# Fitting a nanobody to an Enterobacterales adhesin

A lone arginine, set on a strand, stands out in this site on an adhesin from Enterobacterales. The rest of the site mixes glycines, polar and charged side chains, a leucine and a valine. Every verdict on binding here is a prediction drawn from a modeled interface, so structures and outcomes alike are computed rather than measured.

Target sequence: MAEGRDNRLPIPETTVAGNGLKIESNSKHTPGAQGFRPNAGIEPRDSLSIFEGSVSIDSDKHRYAKDSNGHIHRFSPNNTGVYHWSGSTGDSKNKLELTGKVKSRLQKQEGWKIK

Starting nanobody: EVQLVESGGGVVQPGRSLRLSCAASGFTISGNNMHWVRQAPGKGLEWIGNIFPFGGTKYNPSLKSLVTISRDDSTNTLYLQMNSLRAEDTAIYYCARYGGGGSYRLRGMASWGKGTLVTVSS

This is the structural model for those sequences.
């Protein structure tokens, strides 16, 4: 298996992203990291760059970003406001399922085409 | 649909002050990193400053003493206060929403207003 060749977290420390928000990887999403959960989904290596383009929508604590392949990534805040990657619609291990409400709001606000 | 509309530009005399507004619709400015940028005639874009989601601001060091960025979350409006205006401040002033993809201040702007012209002239 080619998985786990880079077991370092994509964002190993709390980082202030270019959008002014804080983010840090949760190790459950990185093969080979302490606490990795195979069915939790795999955080992409470029999750910081993806997060910087994330948007919020009304009445939703999560932030969402669209990557270059058209997949939607979700980022979730902890109780101190630090975000972590919490899934994507393109994840092979745990495909994120967006509700129709979330899809509709993202399409209206950002013009994203979401399948 | 994200829209940004600047206003408050016009002709002003040197030494005067001016406040520009940027009305945002289709998204909430308080959750976003919002920027002011200007372009003088025949020049490139010059970053003025930004306001982060938590209210912190940063400014171009060369303009820091002359400008203040604020916002009013209840009206979803961003402001640029400019003081002690000089002829070199003549420019089109834009507001923009940061959209990621860059670590430098002018890179990564995803949504732009159409601008408002400020002319500083006696």
């Amino acid at each position: 298996m080619a998985e786990g060749r880079d077991n370092r977290l994509p964002i190993p420390e709390t980082t202030v992203a270019g959008n002014g928000l804080k983010i840090e990887s949760n190790s459950k999403h990185t093969p080979g990291a302490q606490g990795f959960r195979p069915n939790a989904g795999i955080e992409p290596r470029d999750s910081l760059s993806i997060f910087e383009g994330s948007v919020s929508i009304d009445s939703d604590k999560h932030r969402y970003a669209k990557d270059s392949n058209g997949h939607i990534h979700r980022f979730s805040p902890n109780n101190t406001g630090v975000y972590h990657w919490s899934g994507s619609t393109g994840d092979s291990k745990n495909k994120l399922e967006l509700t129709g409400k979330v899809k509709s709001r993202l399409q209206k606000q950002e013009g994203w085409k979401i399948k | 649909e994200v829209q940004l509309v600047e206003s408050g530009g016009g002709v002003v005399q040197p030494g005067r002050s001016l406040r520009l507004s940027c009305a945002a619709s289709g998204f909430t400015i308080s959750g976003n990193n919002m920027h002011w940028v200007r372009q003088a005639p025949g020049k490139g874009l010059e970053w003025i400053g930004n306001i982060f989601p938590f209210g912190g601001t940063k400014y171009n060091p060369s303009l820091k003493s002359l400008v203040t960025i604020s916002r009013d979350d209840s009206t979803n409006t961003l402001y640029l206060q400019m003081n002690s205006l000089r002829a070199e401040d003549t420019a089109i002033y834009y507001c923009a929403r940061y959209g990621g993809g860059g670590s430098y201040r002018l890179r990564g702007m995803a949504s732009w207003g159409k601008g408002t012209l400020v002319t500083v002239s006696s």

Numbering runs sequentially along each chain, without an antibody scheme. The binder starts with all three of its binding loops (CDRs) engaged. In CDR1, Phe27 rests on target Gln109, the Gly31 backbone hydrogen-bonds to target Arg63, and Asn33 meets target Gly18 and Asn19. In CDR2, Phe52 and Pro53 lie against target Gly20 and Leu21. In CDR3, Arg97 pairs with target Glu110, while Tyr98 reaches target Gly18, Asn19 and Glu52. Framework residue Glu1 adds a backbone hydrogen bond to target Lys108.

Each trial changes the incumbent, the best design so far, and is judged against it.

## The Gly18–Gly20 stretch and the target's helices

### Trial 1

Problem: What does valine in place of Asn33 do in the binder's CDR1?

Solution: The change is computed to be unfavorable, so Asn33 stays. Asparagine hydrogen-bonds to the backbone of target Gly18 and leans on target Asn19. Valine keeps the Asn19 contact, but its hydrocarbon side chain cannot form the bond, which probably accounts for the cost.

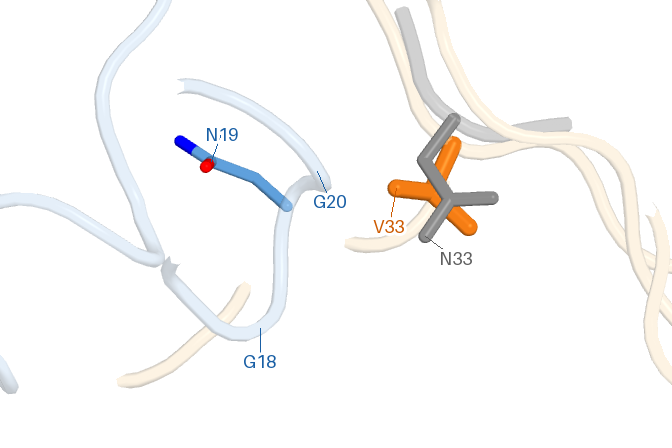
Valine (orange) in place of binder Asn33 (gray), with target Gly18, Asn19 and Gly20 in blue. Here and below, any dashes link polar atoms that lie close in one sampled model; a bond that most other predictions lack is treated as absent in the text.

### Trial 2

Problem: How does the binder fare with serine in place of Gly100, in CDR3?

Solution: The predicted effect is negative, and glycine remains. Gly100 grazes target Glu52 and Gly53, whereas serine grazes only Gly53 and gains no hydrogen bond. Contacts this faint explain little, though the loop may need a backbone shape that comes more easily to glycine.

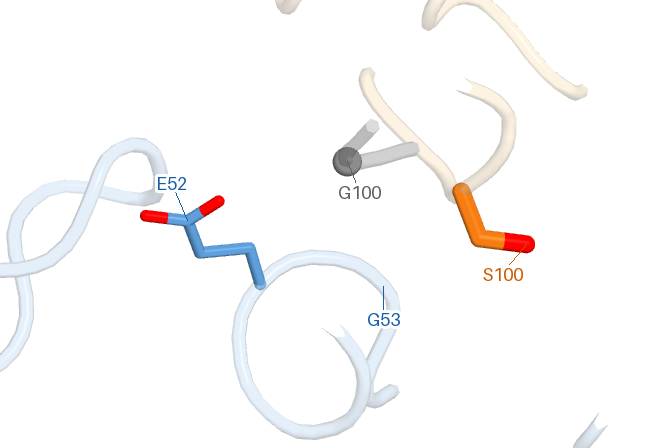
Serine in place of binder Gly100, beside target Glu52 and Gly53.

### Trial 3

Problem: What follows from tyrosine in place of Arg97, in the binder's CDR3?

Solution: This is computed to be unfavorable and is set aside. Arginine's salt bridge to target Glu110 gives way to a hydrogen bond and packing, and the binder shifts. Its Asn32 gains a bond to the backbone of target Ser56, its Asn33 switches backbone partners from target Gly18 to Asn19, and its Tyr98 lifts off both of those residues. The new bonds apparently cannot repay the lost charge pairing and disturbed packing.

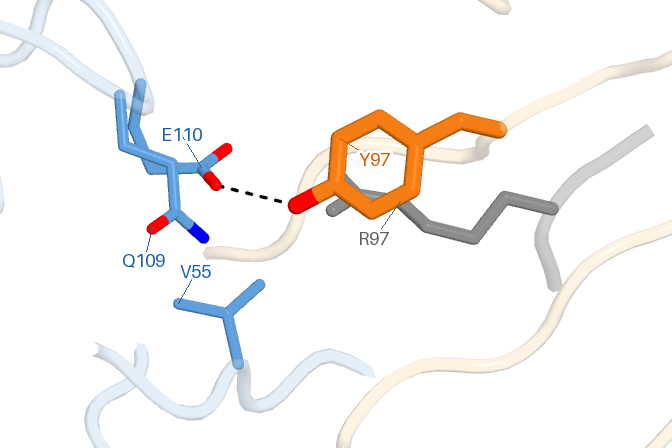
Tyrosine in place of binder Arg97, with target Val55, Gln109 and Glu110.

### Trial 4

Problem: What happens with leucine in place of Phe52, in the binder's CDR2?

Solution: The predicted effect is positive, and the Leu52 variant becomes the incumbent. Phenylalanine lies against target Gly20, which leucine only brushes, so added contact at this residue is not the explanation. A smaller hydrophobic side chain may let the loop settle more comfortably against the strand.

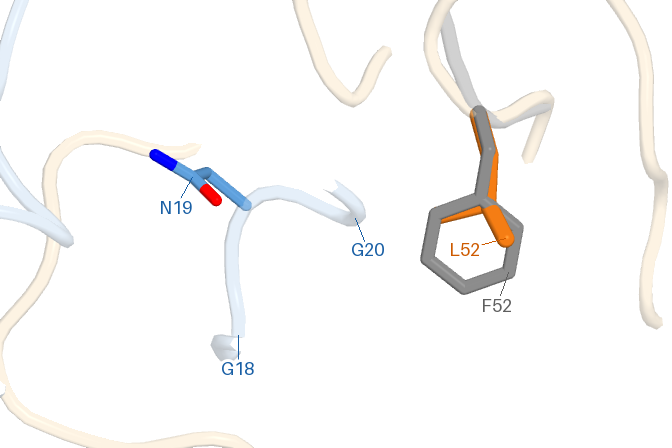
Leucine in place of binder Phe52, near target Gly18, Asn19 and Gly20.

### Trial 5

Problem: With Leu52 now in the binder, what does serine in place of Gly100 do?

Solution: It is computed to be strongly unfavorable, and the incumbent stands. Serine again loses glycine's light touch on target Glu52, and this time binder Tyr98 also loses its hydrogen bond to that glutamate. Disturbing this neighbor could explain the larger penalty.

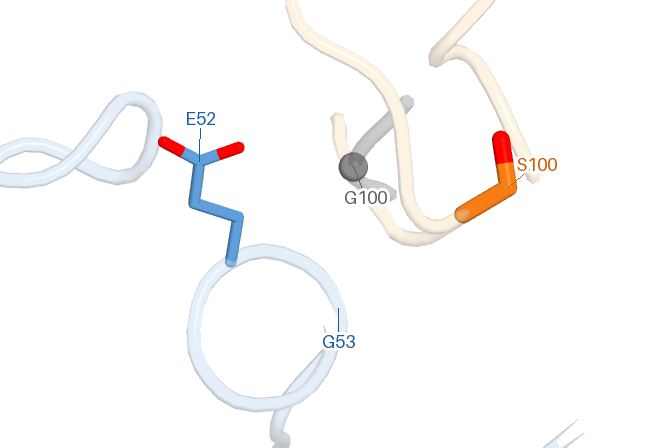
Serine in place of binder Gly100, shown with target Glu52 and Gly53.

## The Gly18–Leu21 segment, Arg63 and Gln109

### Trial 6

Problem: How does the binder's CDR2 respond to glutamine in place of Pro53?

Solution: The predicted effect is strongly negative, so proline is kept. In the incumbent, Pro53 sits against target Gly20 and Leu21. The glutamine variant has no reliable modeled pose, leaving its contacts unknown. A flexible polar chain plausibly sacrifices both proline's compact nonpolar surface and its restraint on the backbone.

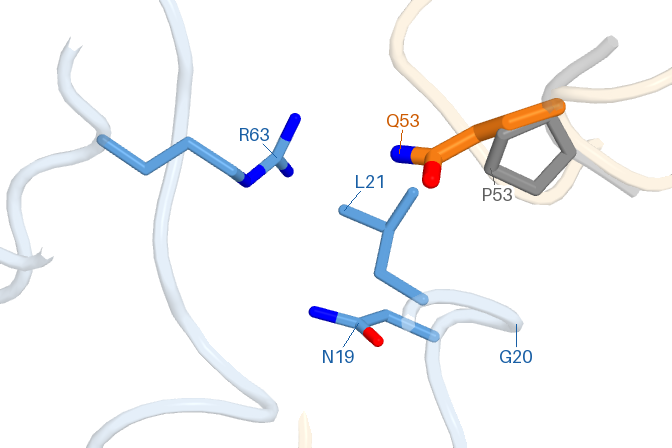
Glutamine in place of binder Pro53, laid onto the earlier design's pose, with target Gly20, Leu21 and Arg63.

### Trial 7

Problem: What comes of aspartate in place of Asn33, in the binder's CDR1?

Solution: Aspartate is computed to be highly unfavorable and is dropped. Asparagine's amide can donate a hydrogen bond to the backbone of target Gly18. Aspartate has nearly the same shape but is negatively charged and lacks that donor, and the variant cannot be placed with confidence. Together with the valine result, this suggests that the donor matters.

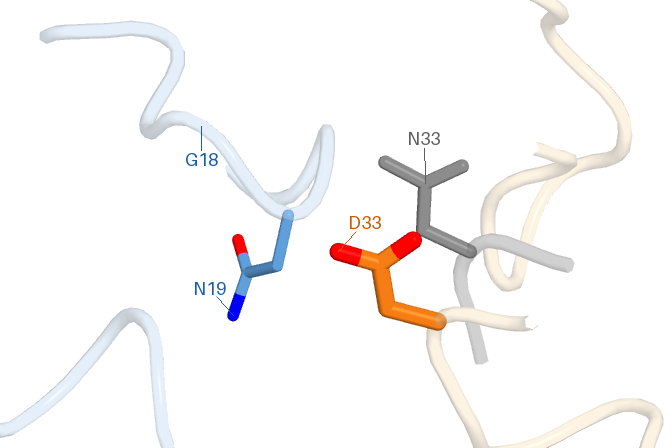
Aspartate in place of binder Asn33, next to target Gly18 and Asn19.

### Trial 8

Problem: What is the effect of glutamine in place of Phe27, in the binder's CDR1?

Solution: A large negative effect is predicted, and Phe27 stays. The ring presses against target Gln109, which glutamine scarcely reaches. The hydrogen bond from binder Tyr98 to target Glu52 also disappears, so the broad aromatic face may help seat the binder as a whole.

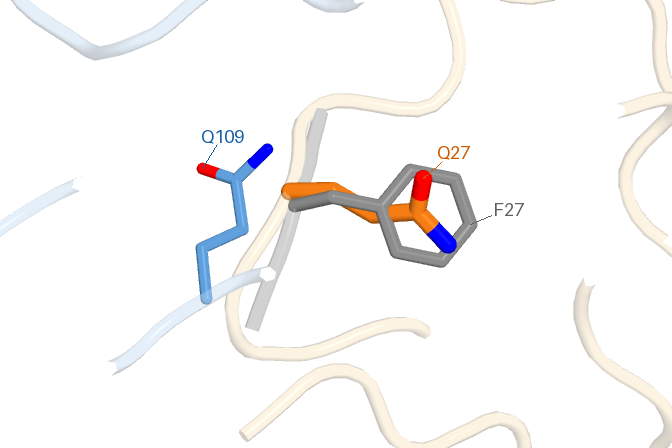
Glutamine in place of binder Phe27, with target Gln109.

### Trial 9

Problem: How does isoleucine in place of Pro53 fare in the binder's CDR2?

Solution: It is computed to be very unfavorable, leaving the incumbent as it is. Proline's fit against target Gly20 and Leu21 gives way to an uncertain pose. Isoleucine is nonpolar too, so hydrophobicity alone seems insufficient, and proline's small size or rigid ring probably counts.

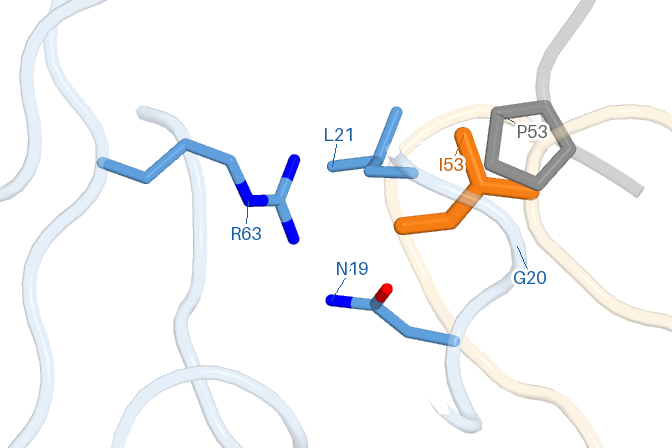
Isoleucine in place of binder Pro53, near target Asn19, Gly20, Leu21 and Arg63.

### Trial 10

Problem: What does glycine in place of Leu52 do in the binder's CDR2?

Solution: The predicted effect is sharply negative, and leucine is retained. Although Leu52 only skims target Gly20, no dependable pose emerges without it. Glycine removes bulk and loosens the backbone. Since leucine also outranks phenylalanine, this position appears to prefer a medium-sized side chain.

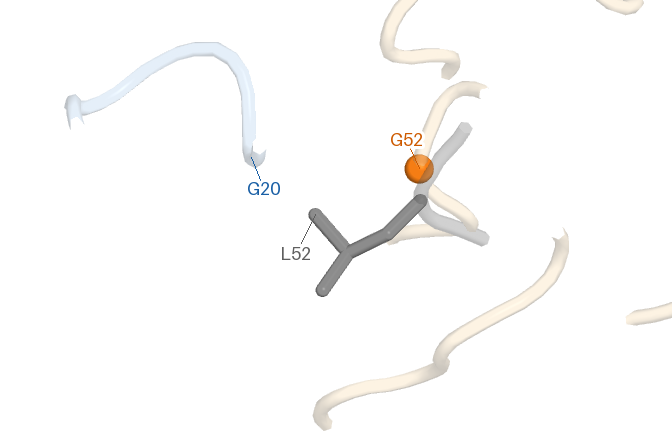
Glycine in place of binder Leu52, beside target Gly20.

### Trial 11

Problem: What happens with glycine in place of Asn32, in the binder's CDR1?

Solution: The change is computed to be strongly unfavorable and is not kept. Asn32 makes only glancing contact with target Arg63, yet the glycine variant has no trustworthy placement. That contact hardly explains so large a loss, and extra flexibility in the loop may be responsible.

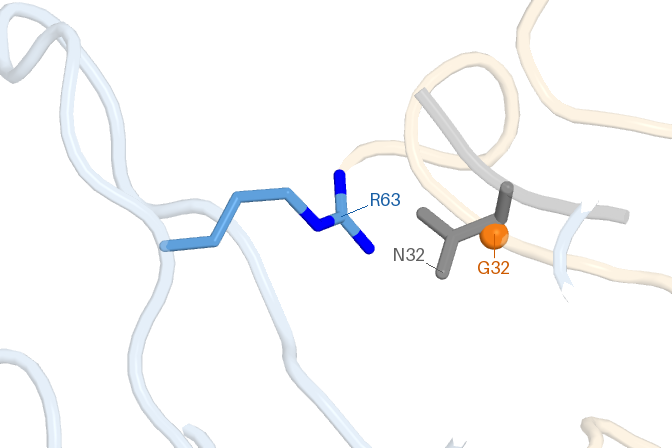
Glycine in place of binder Asn32, with target Arg63.

### Trial 12

Problem: How does the binder respond to lysine in place of Tyr98, in CDR3?

Solution: Lysine has a strongly negative predicted effect, so tyrosine remains. Tyr98 lies across target Gly18 and Asn19 while hydrogen-bonding to target Glu52. Lysine could in principle pair with the glutamate, but the variant yields no convincing pose. A thin, flexible chain is probably a poor substitute for a flat ring with a polar tip.

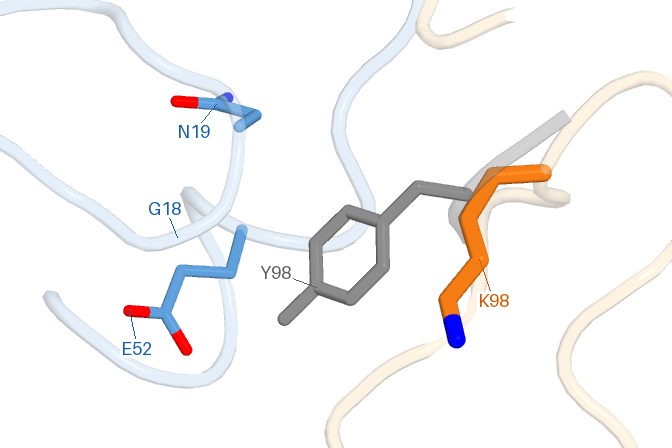
Lysine in place of binder Tyr98, with target Gly18, Asn19 and Glu52.

### Trial 13

Problem: What follows from tyrosine in place of Pro53, in the binder's CDR2?

Solution: Tyrosine is computed to be highly unfavorable, and the incumbent holds. Where proline nestles against target Gly20 and Leu21, this variant cannot be positioned reliably. Polar, branched and aromatic replacements all rank far lower, which points to a need for proline's compact, constrained shape.

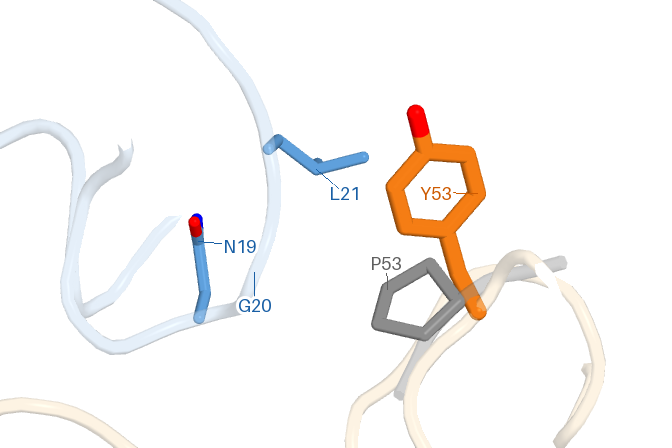
Tyrosine in place of binder Pro53, overlaid on the earlier design's pose, with target Asn19, Gly20 and Leu21.

## The Glu52–Asp58 stretch and the interface margins

### Trial 14

Problem: What does leucine in place of Gly99 do in the binder's CDR3?

Solution: The predicted effect is negative, and Gly99 stays. Glycine lightly touches target Glu52 and Gly53. Leucine extends that touch to target Ser54 and Val55 without packing firmly, while binder Glu1 loses its backbone bond to target Lys108. The added bulk may nudge the binder out of position.

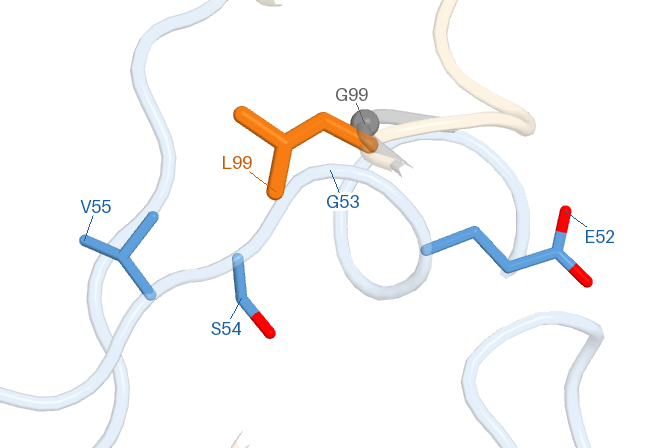
Leucine in place of binder Gly99, along target Glu52, Gly53, Ser54 and Val55.

### Trial 15

Problem: What comes of leucine in place of Ser103, farther along the binder's CDR3?

Solution: The change is computed to be roughly neutral, and the incumbent keeps serine. Neither side chain holds a lasting contact with the target, which may be why swapping polar for nonpolar matters so little here.

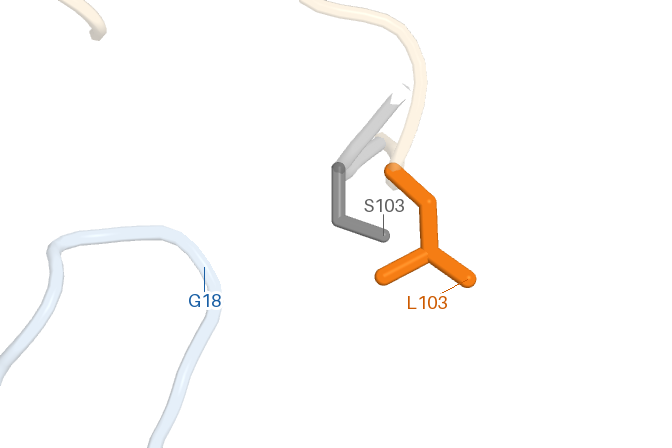
Leucine in place of binder Ser103, with target Gly18.

### Trial 16

Problem: How does phenylalanine in place of Asn32 fare in the binder's CDR1?

Solution: The predicted effect is strongly positive, and Phe32 joins Leu52 in the new incumbent. Asparagine merely grazes target Arg63, whereas phenylalanine settles onto target Val55. Binder Thr28 gains a hydrogen bond to target Asp58, although binder Val2 stops packing against target Gln109. Covering the nonpolar valine, together with the new bond, probably outweighs that loss.

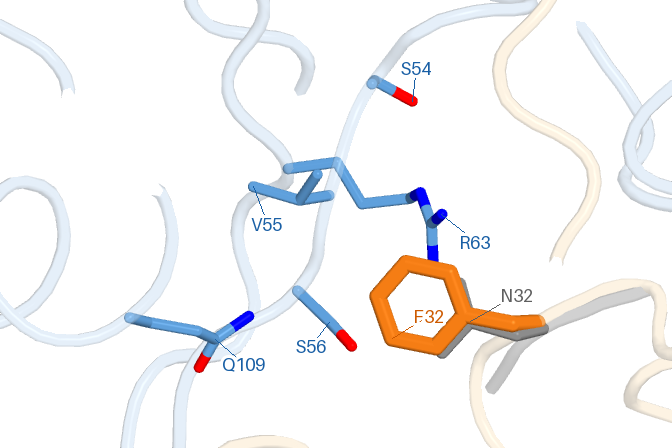
Phenylalanine in place of binder Asn32, among target Ser54, Val55, Ser56, Arg63 and Gln109.

### Trial 17

Problem: What is the effect of arginine in place of Phe32, in the binder's CDR1?

Solution: Arginine is computed to be very unfavorable, so Phe32 is carried forward. The ring that covers target Val55 is gone, and the variant's pose is unresolved. A charged group is likely a poor partner for valine, and nearby target Arg63 may repel it. Size alone does not seem to satisfy this position.

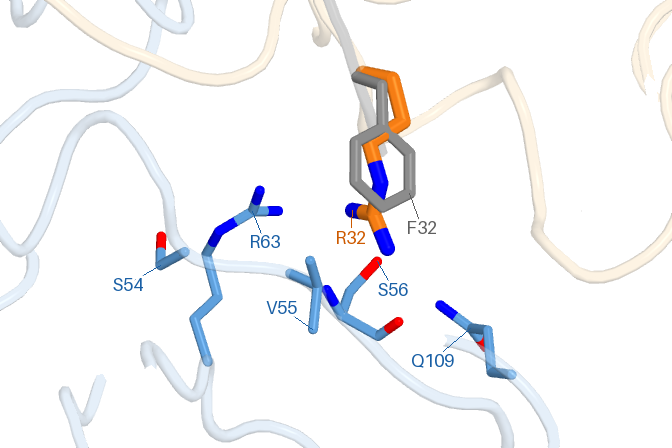
Arginine in place of binder Phe32, laid onto the earlier design's pose, with target Val55, Ser56 and Arg63.

### Trial 18

Problem: What happens with leucine in place of Met109, in the binder's CDR3?

Solution: The change is computed to be favorable, and Leu109 enters the incumbent. Neither residue stays in touch with the target, so the contacts do not explain the gain. The less flexible leucine might support the loop from within the nanobody.

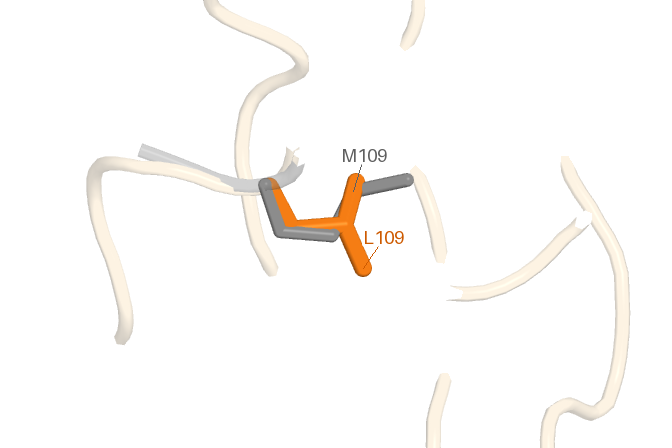
Leucine in place of binder Met109, with no target residue close enough to be drawn.

## The whole interface

The best design overall carries Phe32, Leu52 and Leu109. It is predicted to bind far better than the starting nanobody, and its interface is modeled with confidence.

Final nanobody: EVQLVESGGGVVQPGRSLRLSCAASGFTISGFNMHWVRQAPGKGLEWIGNILPFGGTKYNPSLKSLVTISRDDSTNTLYLQMNSLRAEDTAIYYCARYGGGGSYRLRGLASWGKGTLVTVSS

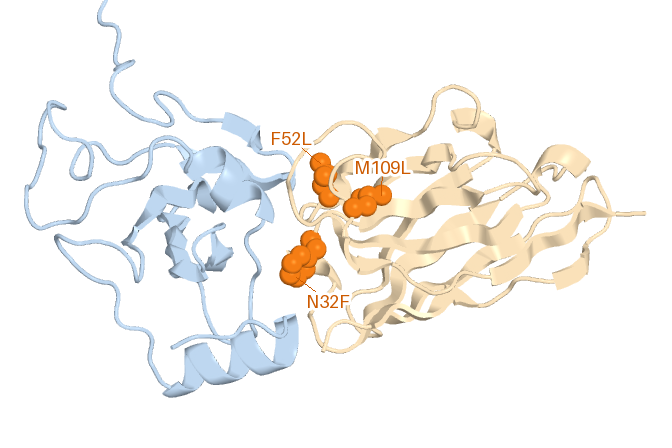
The final complex, with the target in pale blue, the binder in pale orange and side chains that differ from the start as orange spheres.

In the binder's CDR1, the predictions favor aromatic rings at positions 27 and 32, against target Gln109 and Val55, and a neutral hydrogen-bond donor at 33 for the backbone of target Gly18. In CDR2, they favor a medium-sized hydrophobic residue at 52 and proline at 53, which with binder Phe54 cover target Gly20 and Leu21.

In CDR3, they favor arginine at 97 to pair with target Glu110, and tyrosine at 98 to span target Gly18, Asn19 and Glu52. Glycine is preferred at binder positions 99 and 100, and leucine over methionine at 109. Hydrogen bonds from binder Glu1, Val2, Thr28 and Gly31 complete the modeled interface, though no trial changes those residues.

The predictions argue against adding bulk at the binder's Gly99 or Gly100, putting glycine at 32 or 52, or removing the charge at 97. They also disfavor the charged replacements tried at binder positions 32, 33 and 98, where this target appears to want a neutral side chain of the right shape.